The target is acylphosphatase from Tremellomycetes.

Target sequence: MGNDLIHYKVTGEVQGVNFRYYTQKEGNKLGLRGWVRNERDSSVEGVAAGPADKVKEFRVYLQKGPSAATVEKLHLVSEKHDASEEEISKALGGGSKGYEVR

Starting minibinder: MSFERAMERFRRNVRRLMGRDFDEFKDEIDRMFDKIYRRFRGRGGMSQEDMDEFDDLSDEIMENLERMMERYRRRR

Co-folded model of the target and the binder:
């Protein structure tokens, strides 16, 4: 199976709760490439790419978030099945080999 | 979110990360918390930049504690 690619935004009480730390751990545990960052509108935004089943598990994690967070909604800004390496590279902004905090 | 609320949540995350090892490393943990407290002392509310800085510092502390615990647990 090819790689899935998602661009997501998480809203709620999601900053100041180590959301990025735990998300990086989960992304790397699942073998995903991507990034996560805080946004000025108090949301958390990111990208994840990898096997479809692992991206699916990652989405389940994002809906819950770490225990200190209160996730109100996971917004999938975009979702692509069988994304090319070119599409993934563009979403990553270069060659990320793992899941990182930005 | 206020600094005190963010700090309360961070203390809980550290306790969860450290588990039974928390008391073993309490002095190191207290020093790390004190560094955060001094960095943000006197702030009324936290701007987005303040929140980003808090998250960066607290994430770094979580990573450092995790590595310290990993080394400790491997020695035996």
């Amino acid at each position: 199976m090819g790689n899935d690619l998602i661009h997501y935004k998480v809203t709620g009480e999601v900053q100041g709760v180590n959301f990025r730390y735990y998300t990086q751990k989960e992304g790397n545990k699942l073998g995903l490439r991507g990034w996560v960052r805080n946004e000025r509108d108090s949301s958390v935004e990111g990208v994840a790419a990898g096997p479809a089943d692992k991206v699916k598990e990652f989405r389940v994690y994002l809906q819950k978030g770490p225990s200190a967070a209160t996730v109100e909604k996971l917004h999938l800004v975009s979702e692509k099945h069988d994304a090319s390496e070119e599409e993934i590279s563009k979403a990553l902004g270069g060659g990320s080999k793992g899941y990182e905090v930005r | 979110m206020s600094f005190e609320r963010a700090m309360e949540r961070f203390r809980r995350n550290v306790r969860r990360l450290m588990g039974r090892d928390f008391d073993e490393f309490k002095d190191e943990i207290d020093r790390m918390f004190d560094k955060i407290y001094r960095r943000f002392r006197g702030r009324g509310g936290m701007s987005q930049e303040d929140m980003d800085e808090f998250d960066d510092l607290s994430d770094e502390i979580m990573e450092n504690l995790e590595r310290m615990m990993e080394r400790y647990r491997r020695r035996r």

All structures and outcomes here are computed predictions, and none has been checked by experiment.

## Position 66

Problem: What does aspartate in place of Glu66, on helix 3, do for the starting binder?

Solution: The change is predicted to be harmless but brings no gain, so the starting design remains the current lead. The shorter acid keeps both the hydrogen bond to the target's Tyr21 and the salt bridge with its Lys25.

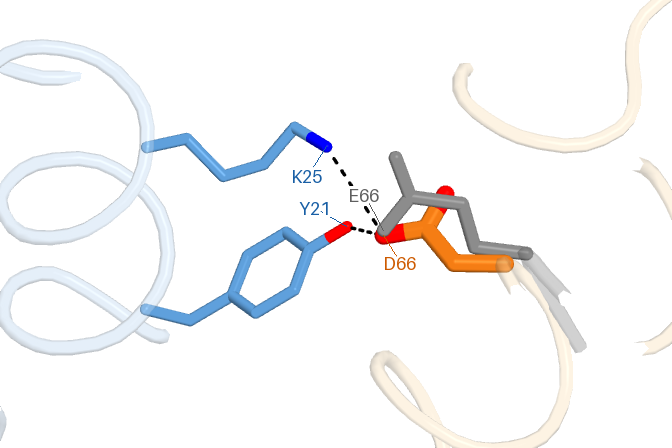
Aspartate (orange) in place of Glu66 (gray), with target residues Tyr21 and Lys25 (blue). Each close-up shows one of several predicted models, with close polar atoms joined by dashes; only those that persist from model to model count as bonds in the text.

## Positions 6 and 13

Problem: How does helix 1 take glycine in place of Ala6 together with lysine in place of Asn13?

Solution: The variant ranks lower and cannot be placed reliably on the target. Ala6 only grazed target Gly16, while Asn13 hydrogen-bonded to the target's Val17 backbone and Asn18 and rested against Tyr22. Glycine may loosen the helix, or lysine may fit poorly; the two effects cannot be separated.

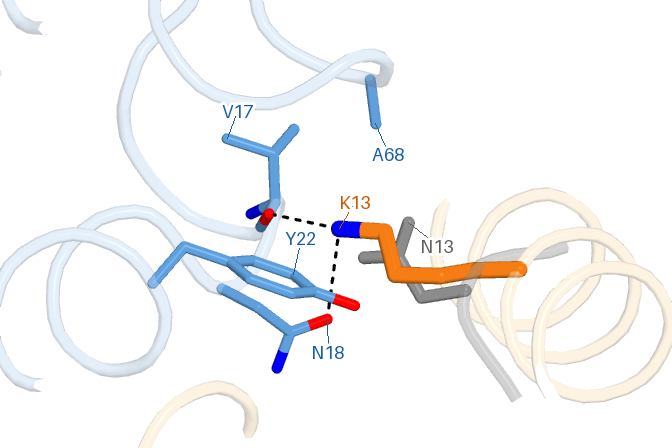
Lysine in place of Asn13, with target Val17, Asn18, Tyr22 and Ala68.

## Position 49

Problem: Does glutamine in place of Glu49, on helix 3, matter?

Solution: Predicted affinity is about the same, and the change is not kept. The salt bridge with target Arg40 disappears with nothing lasting to replace it, suggesting that this pairing contributes little.

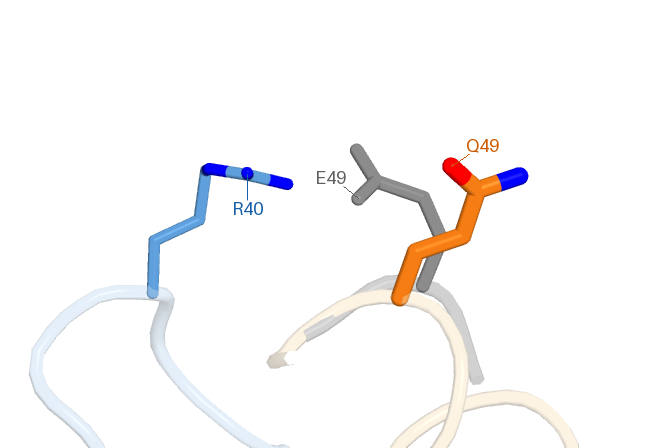
Glutamine in place of Glu49, with target Arg40.

## Positions 5 and 13

Problem: What about glutamate in place of Arg5 plus arginine in place of Asn13?

Solution: The pair is predicted to weaken binding. No dependable binding arrangement emerges. Arg5 formed a salt bridge with target Glu13, which glutamate might repel, and arginine may be too long for Asn13's niche. Either change could be responsible.

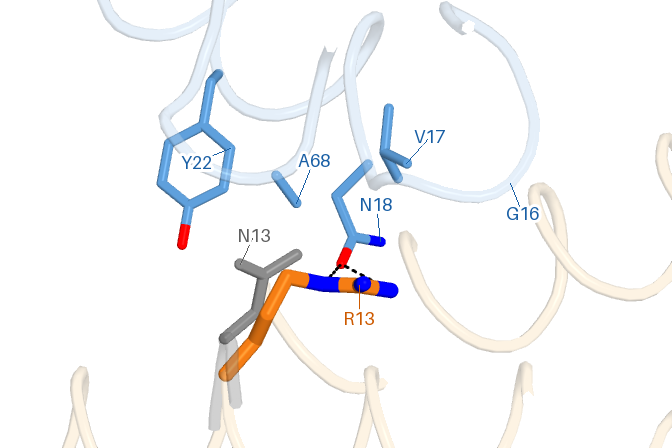
Arginine in place of Asn13, with target Gly16, Val17, Asn18, Tyr22 and Ala68.

## Position 59

Problem: How does serine in place of Asp59, on helix 3, fare?

Solution: It is expected to reduce affinity, and the binder's placement becomes uncertain. Asp59 hydrogen-bonded to target Asn18, formed a salt bridge with Arg20 and lay against Tyr21. Small, uncharged serine probably cannot do all these jobs.

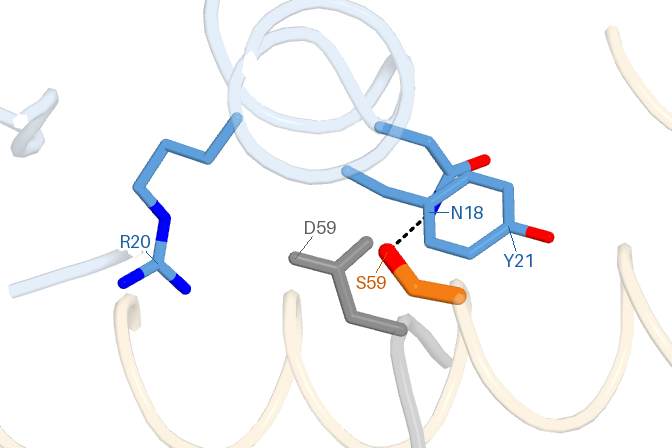
Serine in place of Asp59, with target Asn18, Arg20 and Tyr21.

## Position 52

Problem: What follows from tyrosine in place of Asp52, on helix 3?

Solution: This change is predicted to be harmful. Asp52 hydrogen-bonded to target Asn38, but the variant's model is too uncertain to show what tyrosine touches. Its large, rigid ring may be hard to accommodate.

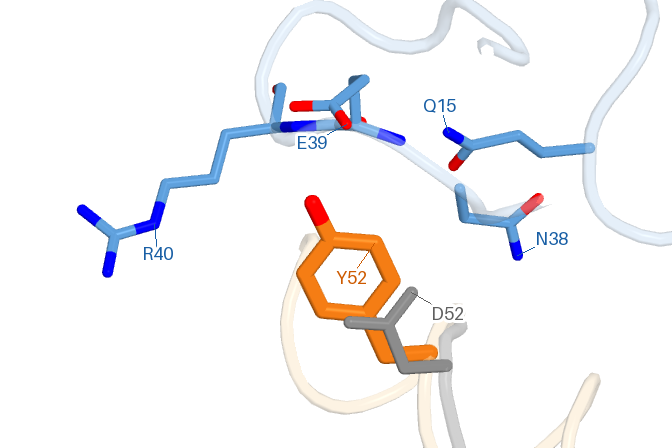
Tyrosine in place of Asp52, with target Gln15, Asn38, Glu39 and Arg40.

## Position 9

Problem: Where does isoleucine in place of Arg9, on helix 1, rank?

Solution: It ranks far higher and becomes the current lead. Arg9 formed a salt bridge with target Glu13 and leaned on Val17; isoleucine keeps only the Val17 contact. A compact hydrophobic side chain may suit that valine better than a flexible, charged one, though the contacts alone do not explain so large a gain.

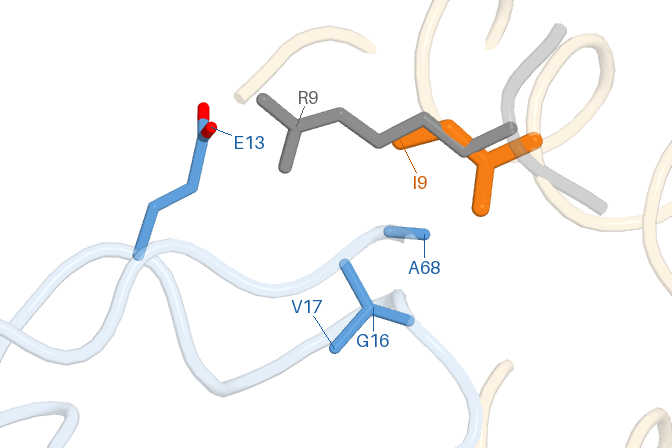
Isoleucine in place of Arg9, with target Glu13, Gly16, Val17 and Ala68.

## Position 56

Problem: With Ile9 carried forward, what does asparagine in place of Asp56 do on helix 3?

Solution: The ranking hardly moves, so Asp56 stays. Its salt bridge with target Arg20 becomes a hydrogen bond in the variant, and a neutral polar partner appears sufficient here.

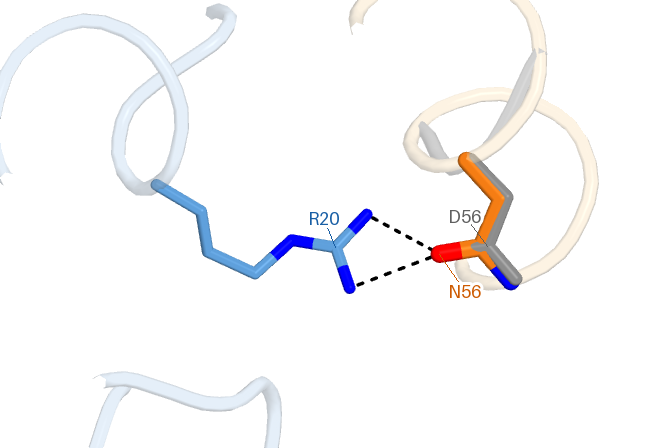
Asparagine in place of Asp56, with target Arg20.

## Leucine at 66

Problem: What is the effect of leucine in place of Glu66?

Solution: Predicted affinity is lower. Leucine only brushes target Tyr21 and Lys25, giving up the hydrogen bond and salt bridge, and the binder's Glu63 also loses its contact with Tyr21. The acidic group seems to matter at this site.

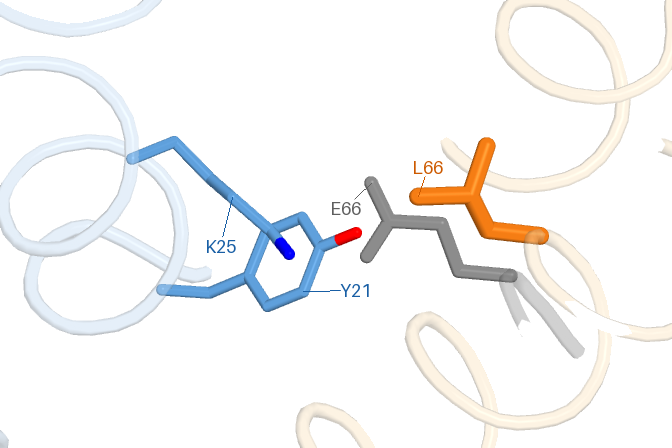
Leucine in place of Glu66, with target Tyr21 and Lys25.

## Isoleucine at 66

Problem: How does isoleucine in place of Glu66 compare with the current lead?

Solution: The variant ranks far lower. Isoleucine sits against target Tyr21, but both polar interactions vanish, as does the binder's Glu63 contact with that ring. Branching near the backbone suits helices less well, which may add to the cost.

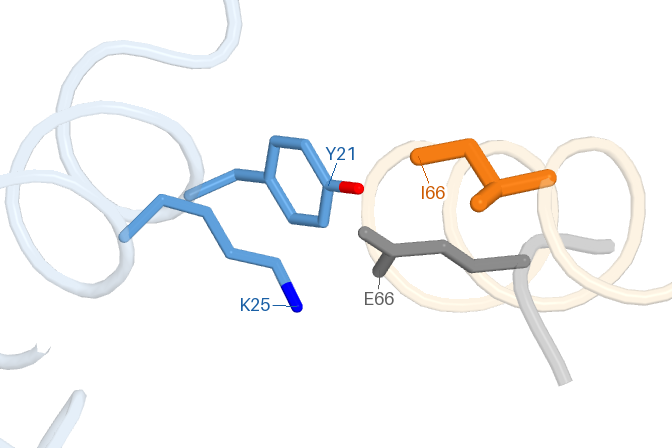
Isoleucine in place of Glu66, with target Tyr21 and Lys25.

## Position 13

Problem: What happens with valine in place of Asn13?

Solution: It is predicted to be harmless, without displacing the current lead. Asparagine hydrogen-bonded to target Asn18 and lay against Tyr22; valine merely skims these and Ala68. The binder's Ile9 loses target Val17, but new contacts from its Phe10, Arg16 and Asp52 may compensate.

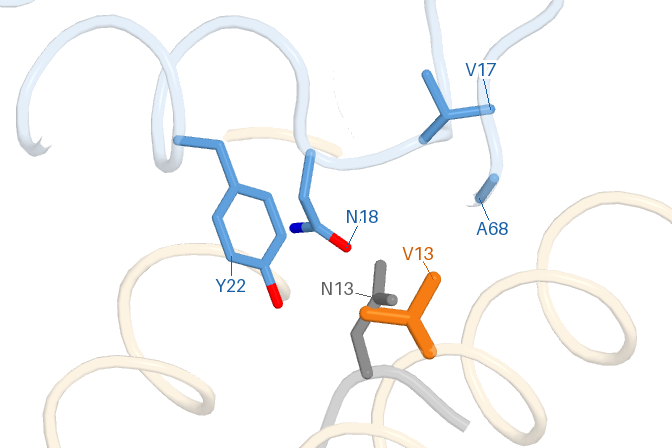
Valine in place of Asn13, with target Val17, Asn18, Tyr22 and Ala68.

## Position 51

Problem: Does serine in place of Met51, on helix 3, make a difference?

Solution: The change is predicted to weaken binding. Methionine rests against target Gln15, whereas serine makes no persistent contact, probably because it is too short to reach.

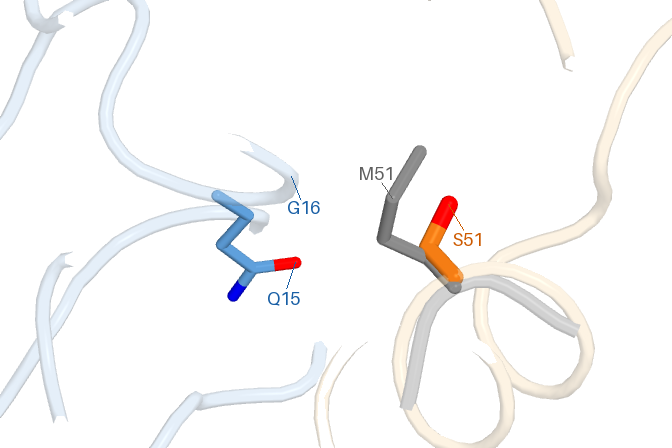
Serine in place of Met51, with target Gln15 and Gly16.

## Leucine at 52

Problem: How does the binder respond to leucine in place of Asp52?

Solution: Leucine is expected to enhance affinity, and it joins Ile9 in the current lead. In the preceding lead, Asp52 only grazed target Gln15, Arg20 and Asn38; leucine settles against Asn38. A medium-sized nonpolar side chain may fill this space without tyrosine's bulk.

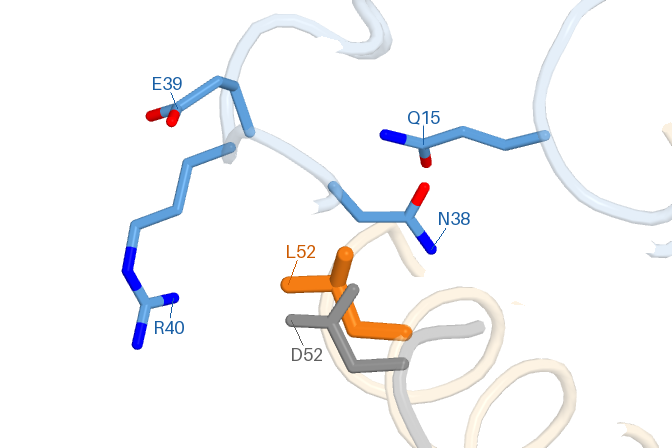
Leucine in place of Asp52, with target Gln15, Asn38, Glu39 and Arg40.

## Position 55

Problem: What comes of histidine in place of Asp55, on helix 3?

Solution: Predicted affinity is far lower. Asp55 hydrogen-bonded to the target's Gly16 backbone and Asn38, and made a backbone hydrogen bond with Arg20. Histidine instead engages target Gln15, and the binder shifts. Its Asp56 and Asp59 find new hydrogen bonds, but Ile9 and Asn13 lose their hold on target Val17, Asn18 and Tyr22. The small acid probably keeps both helices in position.

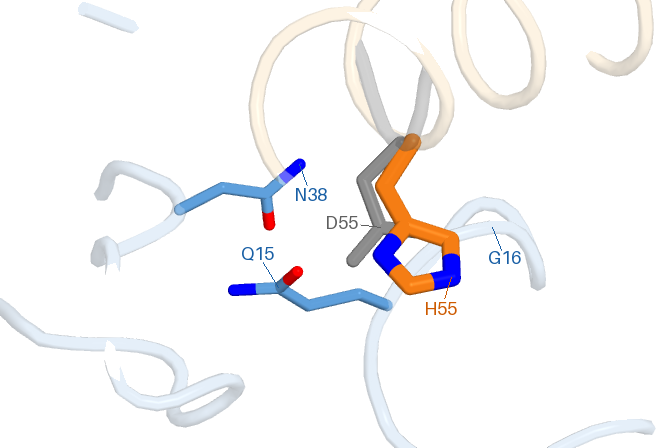
Histidine in place of Asp55, with target Gln15, Gly16 and Asn38 and the old binder overlaid on the new pose.

## Aspartate at 49

Problem: Where does aspartate in place of Glu49 leave the design?

Solution: It ranks about level with the current lead, which keeps Glu49. The shorter acid still forms the salt bridge with target Arg40.

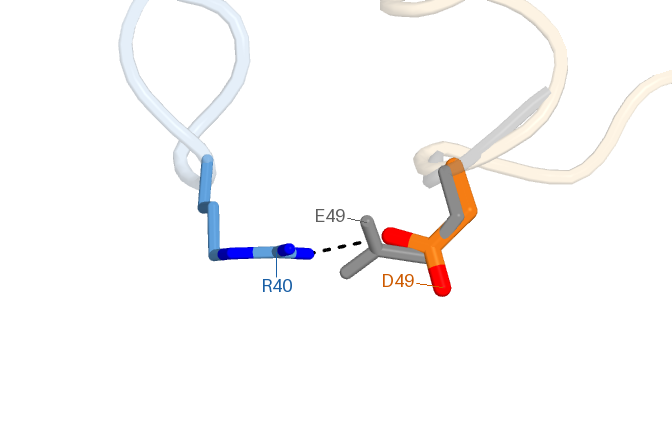
Aspartate in place of Glu49, with target Arg40.

## Positions 63 and 66

Problem: What do methionine in place of Glu63 and aspartate in place of Glu66 do together on helix 3?

Solution: The pair is predicted to be helpful, and both changes are kept. Glu63 touched target Tyr21 and formed a salt bridge with Lys25; methionine gives up the bridge and spreads across Tyr21, Gln24 and Val101. Asp66 preserves the bonds to Tyr21 and Lys25 and also presses against the tyrosine. Aspartate alone made little difference in the starting design, which hints at methionine's wider packing as the cause, but methionine is never tested alone.

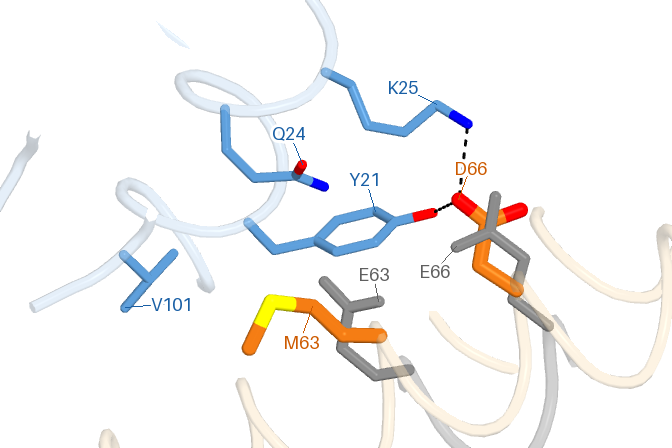
Methionine in place of Glu63 and aspartate in place of Glu66, with target Tyr21, Gln24, Lys25 and Val101.

## What the predictions favor

The best design carries Ile9, Leu52, Met63 and Asp66. It ranks far higher than the start, and its interface is modelled with confidence.

Final sequence: MSFERAMEIFRRNVRRLMGRDFDEFKDEIDRMFDKIYRRFRGRGGMSQEDMLEFDDLSDEIMMNLDRMMERYRRRR

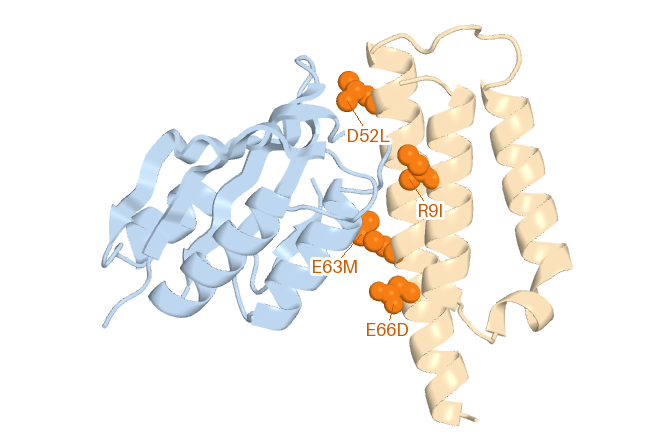
The final complex, with the target pale blue, the binder pale orange and side chains that differ from the start as orange spheres.

The predictions favor acids along binder helix 3: Asp55 facing target Gly16, Arg20 and Asn38, Asp59 facing Asn18 and Arg20, and either acid at 66 facing Tyr21 and Lys25. Other salt bridges appear dispensable, since binder positions 49 and 56 accept neutral amides.

Around these acids, they favor nonpolar packing: binder Ile9 against target Val17 and Ala68, Met51 against Gln15, Leu52 against Asn38 and Arg40, and, alongside Asp66, Met63 against Tyr21, Gln24 and Val101. Binder position 13 accepts compact asparagine or valine.

They disfavor histidine at 55, serine at 51 or 59, tyrosine at 52, and leucine or especially isoleucine at 66. Long, positively charged side chains at 13 are also suspect, although each is tested only together with another change.